This site asks a binder to cover greasy and charged surface at once: its helices place methionine, valine and leucine beside arginine and lysine, which are costly to bury without polar partners. The target is a DNA polymerase III delta subunit-like C-terminal domain-containing protein from unclassified Actinomycetota, possibly just one domain of it.

Target sequence: MQPTSVAWRMARHVALVLEVRARQDRGESLSDVKSQMAEHPFVVQKAFETARDADPDQLEAVLRAIRDYEWEVKSGQIDPELGLDVLLTRL

The binder is a nanobody, numbered sequentially along its chain, and starts as: QVQLQESGGGLVEAGGSLRLSCLGSGLISSLLIMGWFRQAPGKEREFVASIISYDGYTNYADSVKGRFTISRDNAKNTVYLQMSSLKPEDTAVYYCAGLGLDARWVWGQGTQVTVSS

Modelled complex:
Amino acid sequence: MQPTSVAWRMARHVALVLEVRARQDRGESLSDVKSQMAEHPFVVQKAFETARDADPDQLEAVLRAIRDYEWEVKSGQIDPELGLDVLLTRL
Amino acid sequence: QVQLQESGGGLVEAGGSLRLSCLGSGLISSLLIMGWFRQAPGKEREFVASIISYDGYTNYADSVKGRFTISRDNAKNTVYLQMSSLKPEDTAVYYCAGLGLDARWVWGQGTQVTVSS
């Protein structure tokens, strides 16, 4: 088990929801987003439903926190397991 | 917001099996992580297993590896914990929990699992 694998997957999820939200905000329909994005249509559909009620500013803050964690681990600044525990409680 | 409800707990003899279910009232796919935690009398709550919504990546506590399996069924909006080779030390209240995109944890009310020797 790798703490950075957890963080990477969380970042991918948040980024997906953010991208879908940006498309919703400019008026794209579910079918437009499914046809334009590379992800599987079922994944896009779930993200579309999630993004409708999401707060984009909160999502951006969460993504930034995860990305900062990834950098701190990569640069040797923190222990990956302890840092992940902190990240999950501070988000 | 998603609410979580556990079921499937009960009394089982050592070596037996149980499957716990965690039903969401809203889309569990909107949660970043879902998992199971447990708390035995007089002990702190401990992590048991988790599943990452993005791609189904799973993690387990060392004490349950090889015996427990976490899984999900998005169509039924449910996460499962299949417990096998149960031991008396697995006796605890089992909680389902999930981390939302708003960075808050949601918890179920818990289901009792009792393993008799």

All structures and outcomes here come from computation, not from an assay. Each mutant is built on and compared with the reference, the best design up to that point. Mutations are always in the binder.

## Mutant 1

L27I+D55Y+L101N+D102M alters all three binding loops. On the target, L27 touches E49, D55 forms a salt bridge with R9, L101 rests on V17 and L59, and D102 grazes Q58. The mutant is predicted to underperform the reference badly. It has no reliable pose; losing both a charge pair and a hydrophobic contact is a plausible cause.

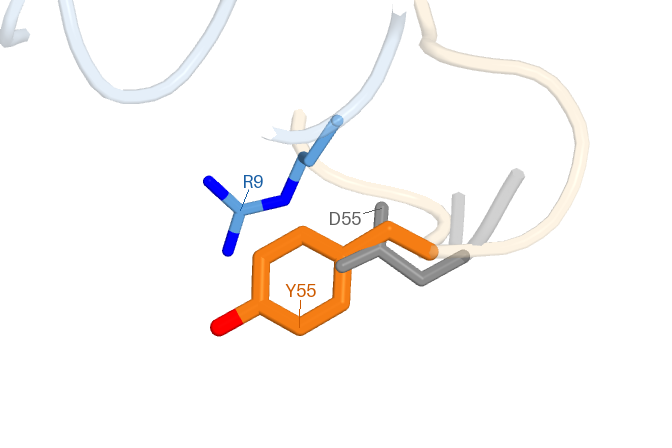
D55Y, overlaid on the reference pose beside target R9, with the old side chain gray, the new one orange and target residues blue. Each close-up shows one of several predicted models, with close polar atoms joined by dashes; the description keeps to bonds found in a majority of the models.

## Mutant 2

L27D+I52Q+Y54Q+N59W falls mostly in CDR2. I52 lies against target V6 and R9, while Y54 spans R9, R12 and H13 and hydrogen-bonds to R12. L27 and N59 meet target E49 and M1. The set disfavors predicted binding. Its placement is uncertain, but flexible glutamines probably substitute poorly for branched and aromatic packing.

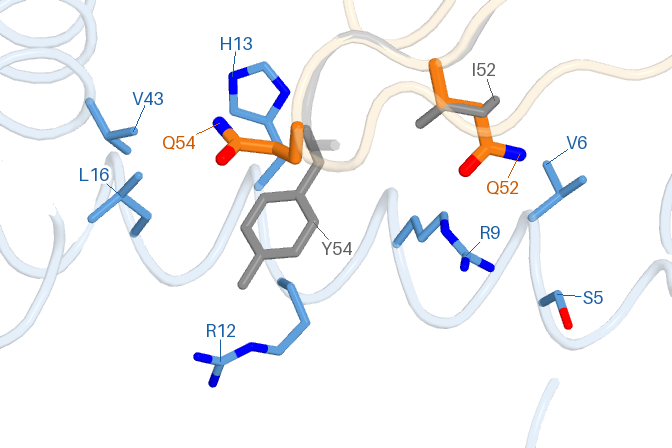
Y54Q and I52Q, overlaid on the reference pose near target V6, R9, R12 and H13.

## Mutant 3

L27T+Y54F shortens the side chain touching target E49 and removes the hydroxyl from the tyrosine bonded to target R12. The expected effect is to reduce binding. T27 makes no lasting contact, and F54 shifts to target H13, L16 and V43 without the hydrogen bond. Binder D62 also approaches the like-charged target E81. Any of these could contribute.

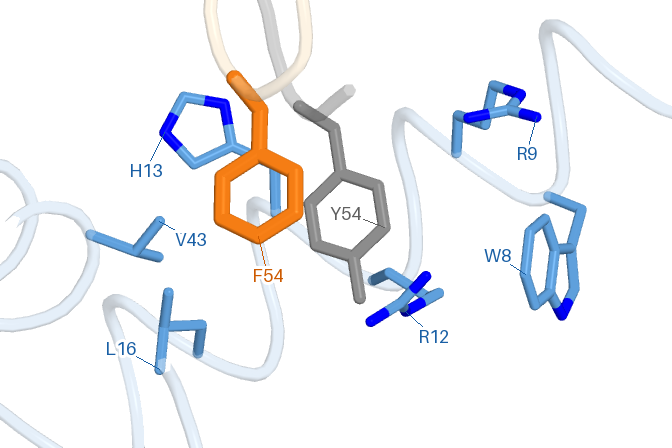
Y54F with target R9, R12, H13, L16 and V43.

## Mutant 4

L32M+M34T changes L32, which sits on target M10, H13 and V14, and M34, which stays off the target. This is likely an improvement, and it becomes the reference. M32 keeps the M10 contact and T34 remains out of reach. Elsewhere, binder L101 gains target V14, N74 reaches target F42, and D102 forms a backbone hydrogen bond with target Q58. The loops may settle better, though neither mutation can be credited alone.

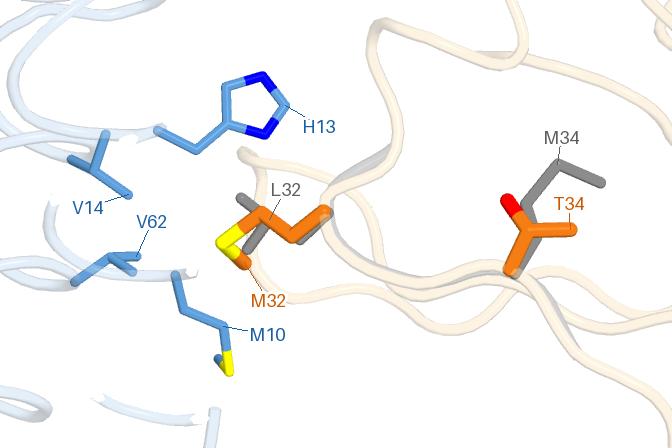
L32M and M34T with target M10, H13, V14 and V62.

## Mutant 5

L101Y puts an aromatic ring in place of the CDR3 leucine nestled among target V14, V17 and L59. Predicted affinity is sharply down. The model cannot place the binder reliably, and tyrosine may be too bulky or polar for this aliphatic patch.

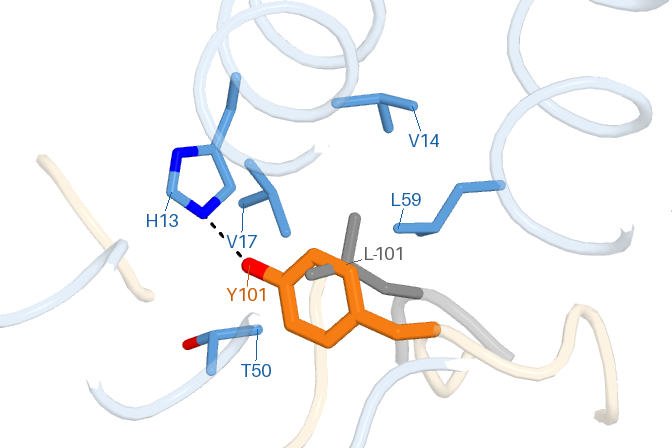
L101Y with target V14, V17 and L59.

## Mutant 6

S30L enlarges the CDR1 serine lying against target T50. Its computed binding falls far short of the reference. No dependable pose emerges; the serine probably occupies a tight or partly hydrated spot ill suited to leucine.

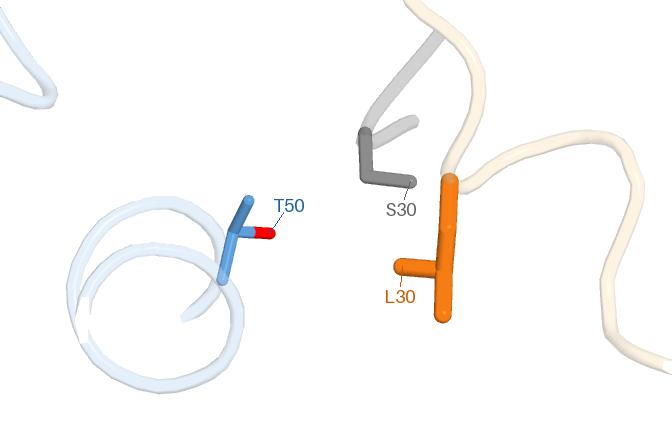
S30L beside target T50.

## Mutant 7

Y54F, now alone, removes the hydroxyl from the ring lying across target R9, R12 and H13. It strongly disfavors modelled binding, and the pose becomes uncertain. Since only the hydroxyl differs, the hydrogen bond to R12 is probably what holds this ring in register.

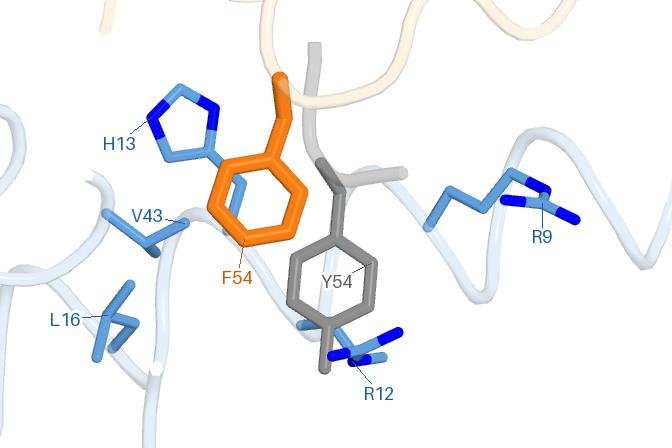
Y54F with target R9, R12, H13, L16 and V43.

## Mutant 8

A103L extends the CDR3 alanine that touches target L91. The predicted effect is to improve binding, making this the reference. L103 now rests on target V62, while binder D102 loses its backbone hydrogen bond to target Q58. Better filling of a hydrophobic space seems to outweigh that loss.

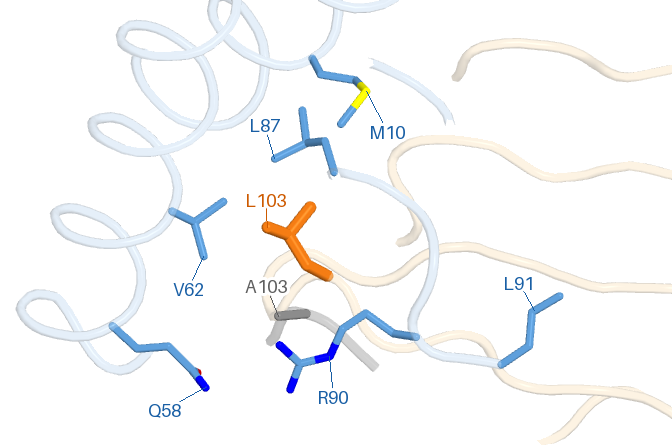
A103L with target M10, V62, L87 and L91.

## Mutant 9

D102N neutralizes an aspartate that only brushes target Q58 and V62. It is likely a wash, so the reference stays. N102 brushes the same residues and target L91, which binder L103 also reaches. The charge appears to contribute little.

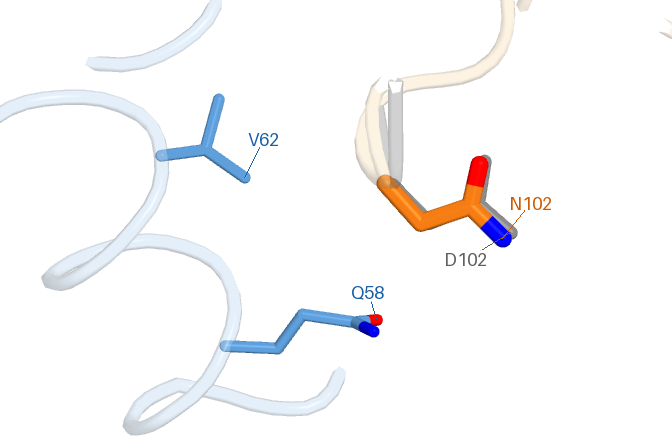
D102N beside target Q58 and V62.

## Mutant 10

S30Q+M32V+I33F+D102L mainly remodels CDR1. On the target, S30 meets T50, and M32 lies on M10 and H13; I33 skims V6 and M10, and D102 skims Q58 and V62. Computed affinity drops steeply. With no trustworthy pose, the cause is unresolved, although enlarging position 30 echoes S30L.

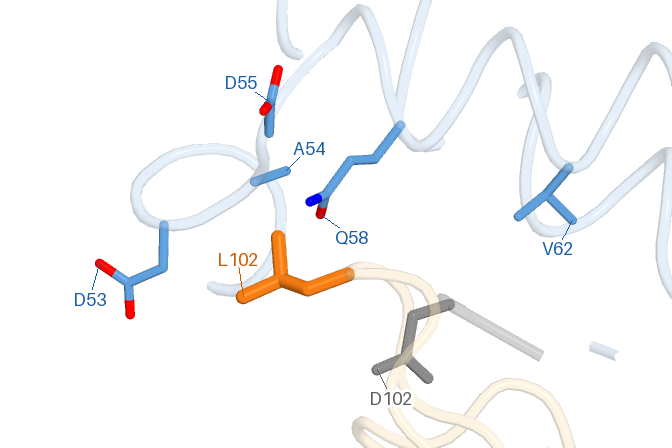
D102L with target D53, A54, D55, Q58 and V62.

## Mutant 11

M32Y+Y54S+D102T+W105F changes M32 on target M10 and H13, Y54 at target R12, and the lightly engaged D102. W105 touches target L91 and hydrogen-bonds to the backbone of target L88. The mutant is expected to underperform the reference by a wide margin. Its pose is undetermined, but S54 lacks tyrosine's reach and F105 cannot donate a side-chain hydrogen bond; either could matter.

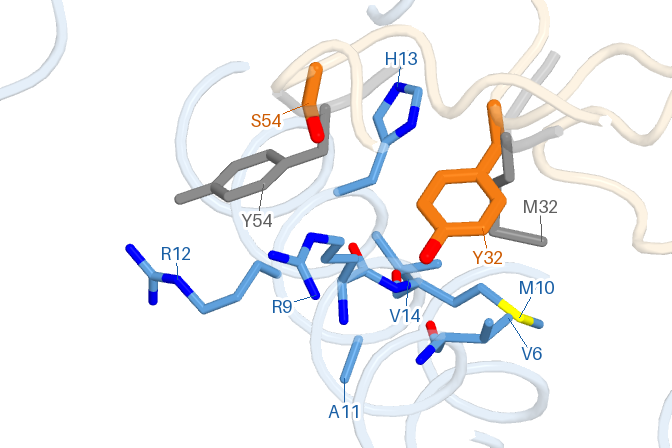
M32Y and Y54S, overlaid on the reference pose near target R9, M10, R12 and H13.

## Mutant 12

S30E+Y54F+D55S+L101I alters the residues meeting target T50, R12, R9 and the V14, V17 and L59 patch, respectively. Together they heavily disfavor predicted binding, leaving no settled pose. Y54F is already damaging alone and D55S removes the charge opposite R9, so little can be inferred about isoleucine at 101.

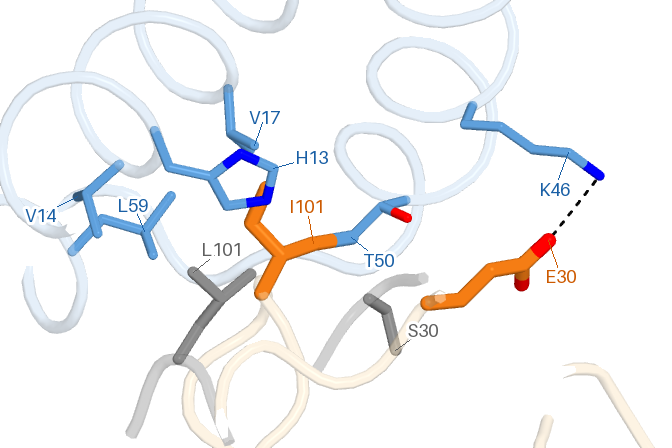
L101I and S30E with target V14, V17, K46, T50 and L59.

## Mutant 13

I52G deletes the side chain resting on target V6 and R9. The modelled effect is to reduce binding greatly. The binder has no clear placement; glycine probably leaves a gap and may loosen the loop carrying Y54 and D55.

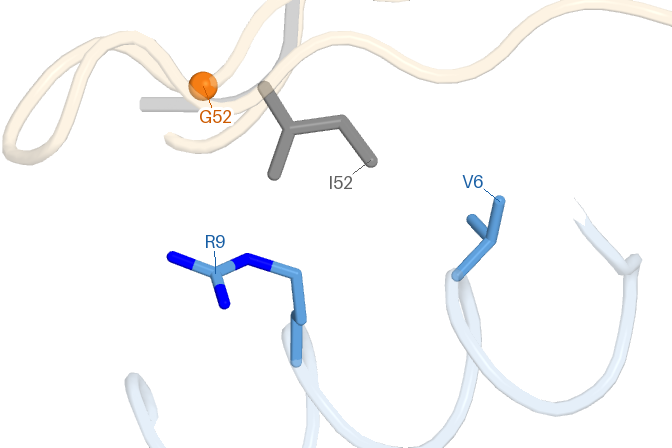
I52G beside target V6 and R9.

## Mutant 14

L27P+G56D+Y57A+D102N replaces L27 on target E49, the uninvolved G56, Y57 on target S5 and R9, and D102 near target Q58 and V62. This is likely a gain, and the set is carried forward as the reference. P27 and D56 stay off the target, A57 retains R9, and N102 remains marginal. Binder I52 now reaches target M1, whose backbone hydrogen-bonds to binder N59. Trimming Y57 may make room for that chain end, but no mutant isolates this.

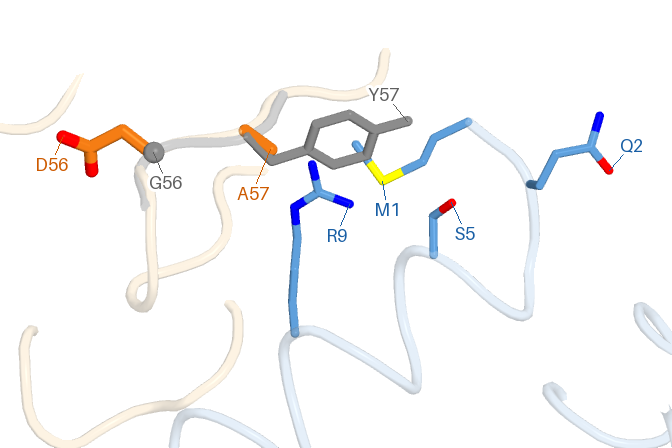
Y57A and G56D with target M1, Q2, S5 and R9.

## Mutant 15

D55T+A57L changes two neighbors of target R9: the salt-bridging aspartate and the alanine lying against it. Expected affinity is far down, and the pose is unreliable. Loss of the charge pair is the likelier explanation, since position 57 has accommodated a tyrosine before, though leucine could also fit poorly.

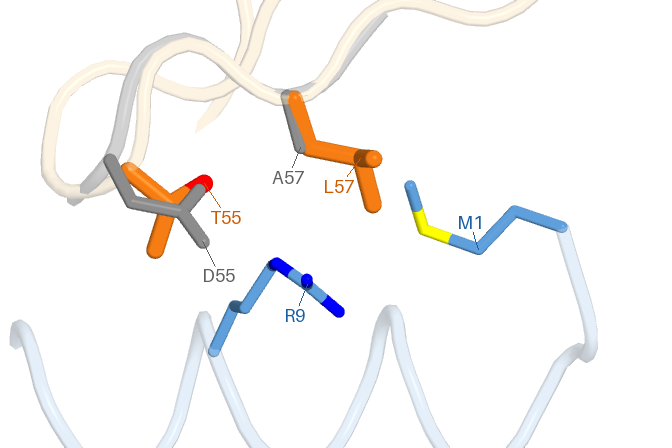
D55T and A57L, overlaid on the reference pose near target M1 and R9.

## Mutant 16

L31Q+L103Y changes L31, which grazes target H13, and L103 on target V62. The pair is predicted to bind much more weakly than the reference. Q31 still grazes H13, Y103 spreads over target M10, V62, L87 and L91, and binder N102 gains a backbone hydrogen bond to target Q58. These contacts do not explain the decline. Burying a hydroxyl may be costly, or L31 may support its loop.

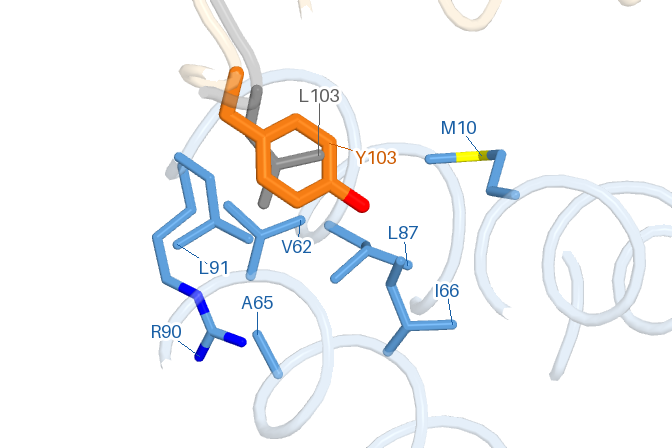
L103Y with target M10, V62, L87 and L91.

## Mutant 17

Y54R+L101F replaces the tyrosine that covers target W8, R9, R12 and H13 and the leucine on target V14, V17 and L59. The pair strongly disfavors computed binding, and no credible pose results. Arginine would face like charges, while phenylalanine may crowd the patch as tyrosine seems to.

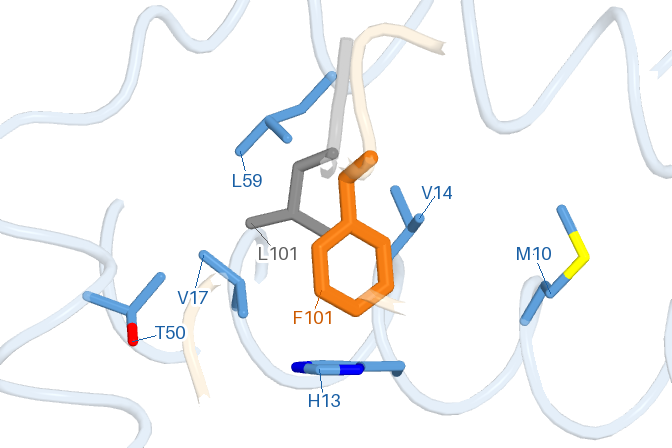
L101F, overlaid on the reference pose near target V14, V17 and L59.

## What the target wants

The best design is mutant 14, carrying L27P+L32M+M34T+G56D+Y57A+D102N+A103L. It has a confidently modelled interface and far better predicted binding than the start.

Final sequence: QVQLQESGGGLVEAGGSLRLSCLGSGPISSLMITGWFRQAPGKEREFVASIISYDDATNYADSVKGRFTISRDNAKNTVYLQMSSLKPEDTAVYYCAGLGLNLRWVWGQGTQVTVSS

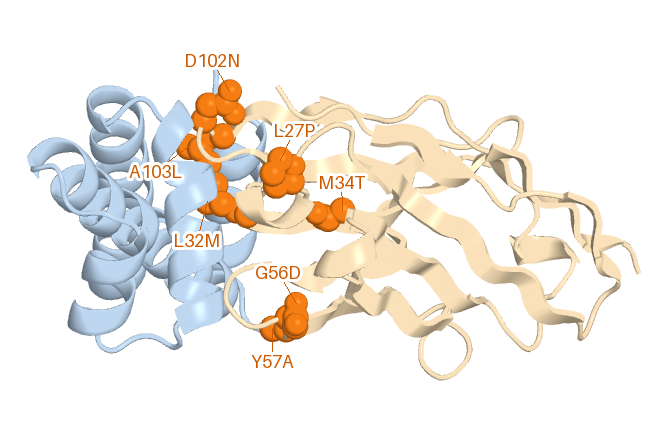
The final complex, with the target pale blue, the binder pale orange and side chains differing from the start as orange spheres.

At the target's basic face, the predictions favor a CDR2 with tyrosine at 54 to hydrogen-bond to R12, aspartate at 55 to pair with R9, and isoleucine at 52 to cover V6. The evidence for D55 comes only from combined mutations.

On the hydrophobic surface, they favor medium-sized aliphatic side chains: leucine at 101 for target V14, V17 and L59, and leucine at 103 for target V62. Binder M32, I33 and L99 cover target M10, while N59 and W105 hydrogen-bond to the target backbone at M1 and L88; these roles are modelled but not tested singly.

The predictions also favor keeping a small serine at 30, against target T50. Position 102 accepts aspartate or asparagine, and the large side chains at 27 and 57 appear dispensable. They argue against removing the Y54 hydroxyl or the D55 charge, emptying position 52, and placing aromatic rings at 101 or, less certainly, 103.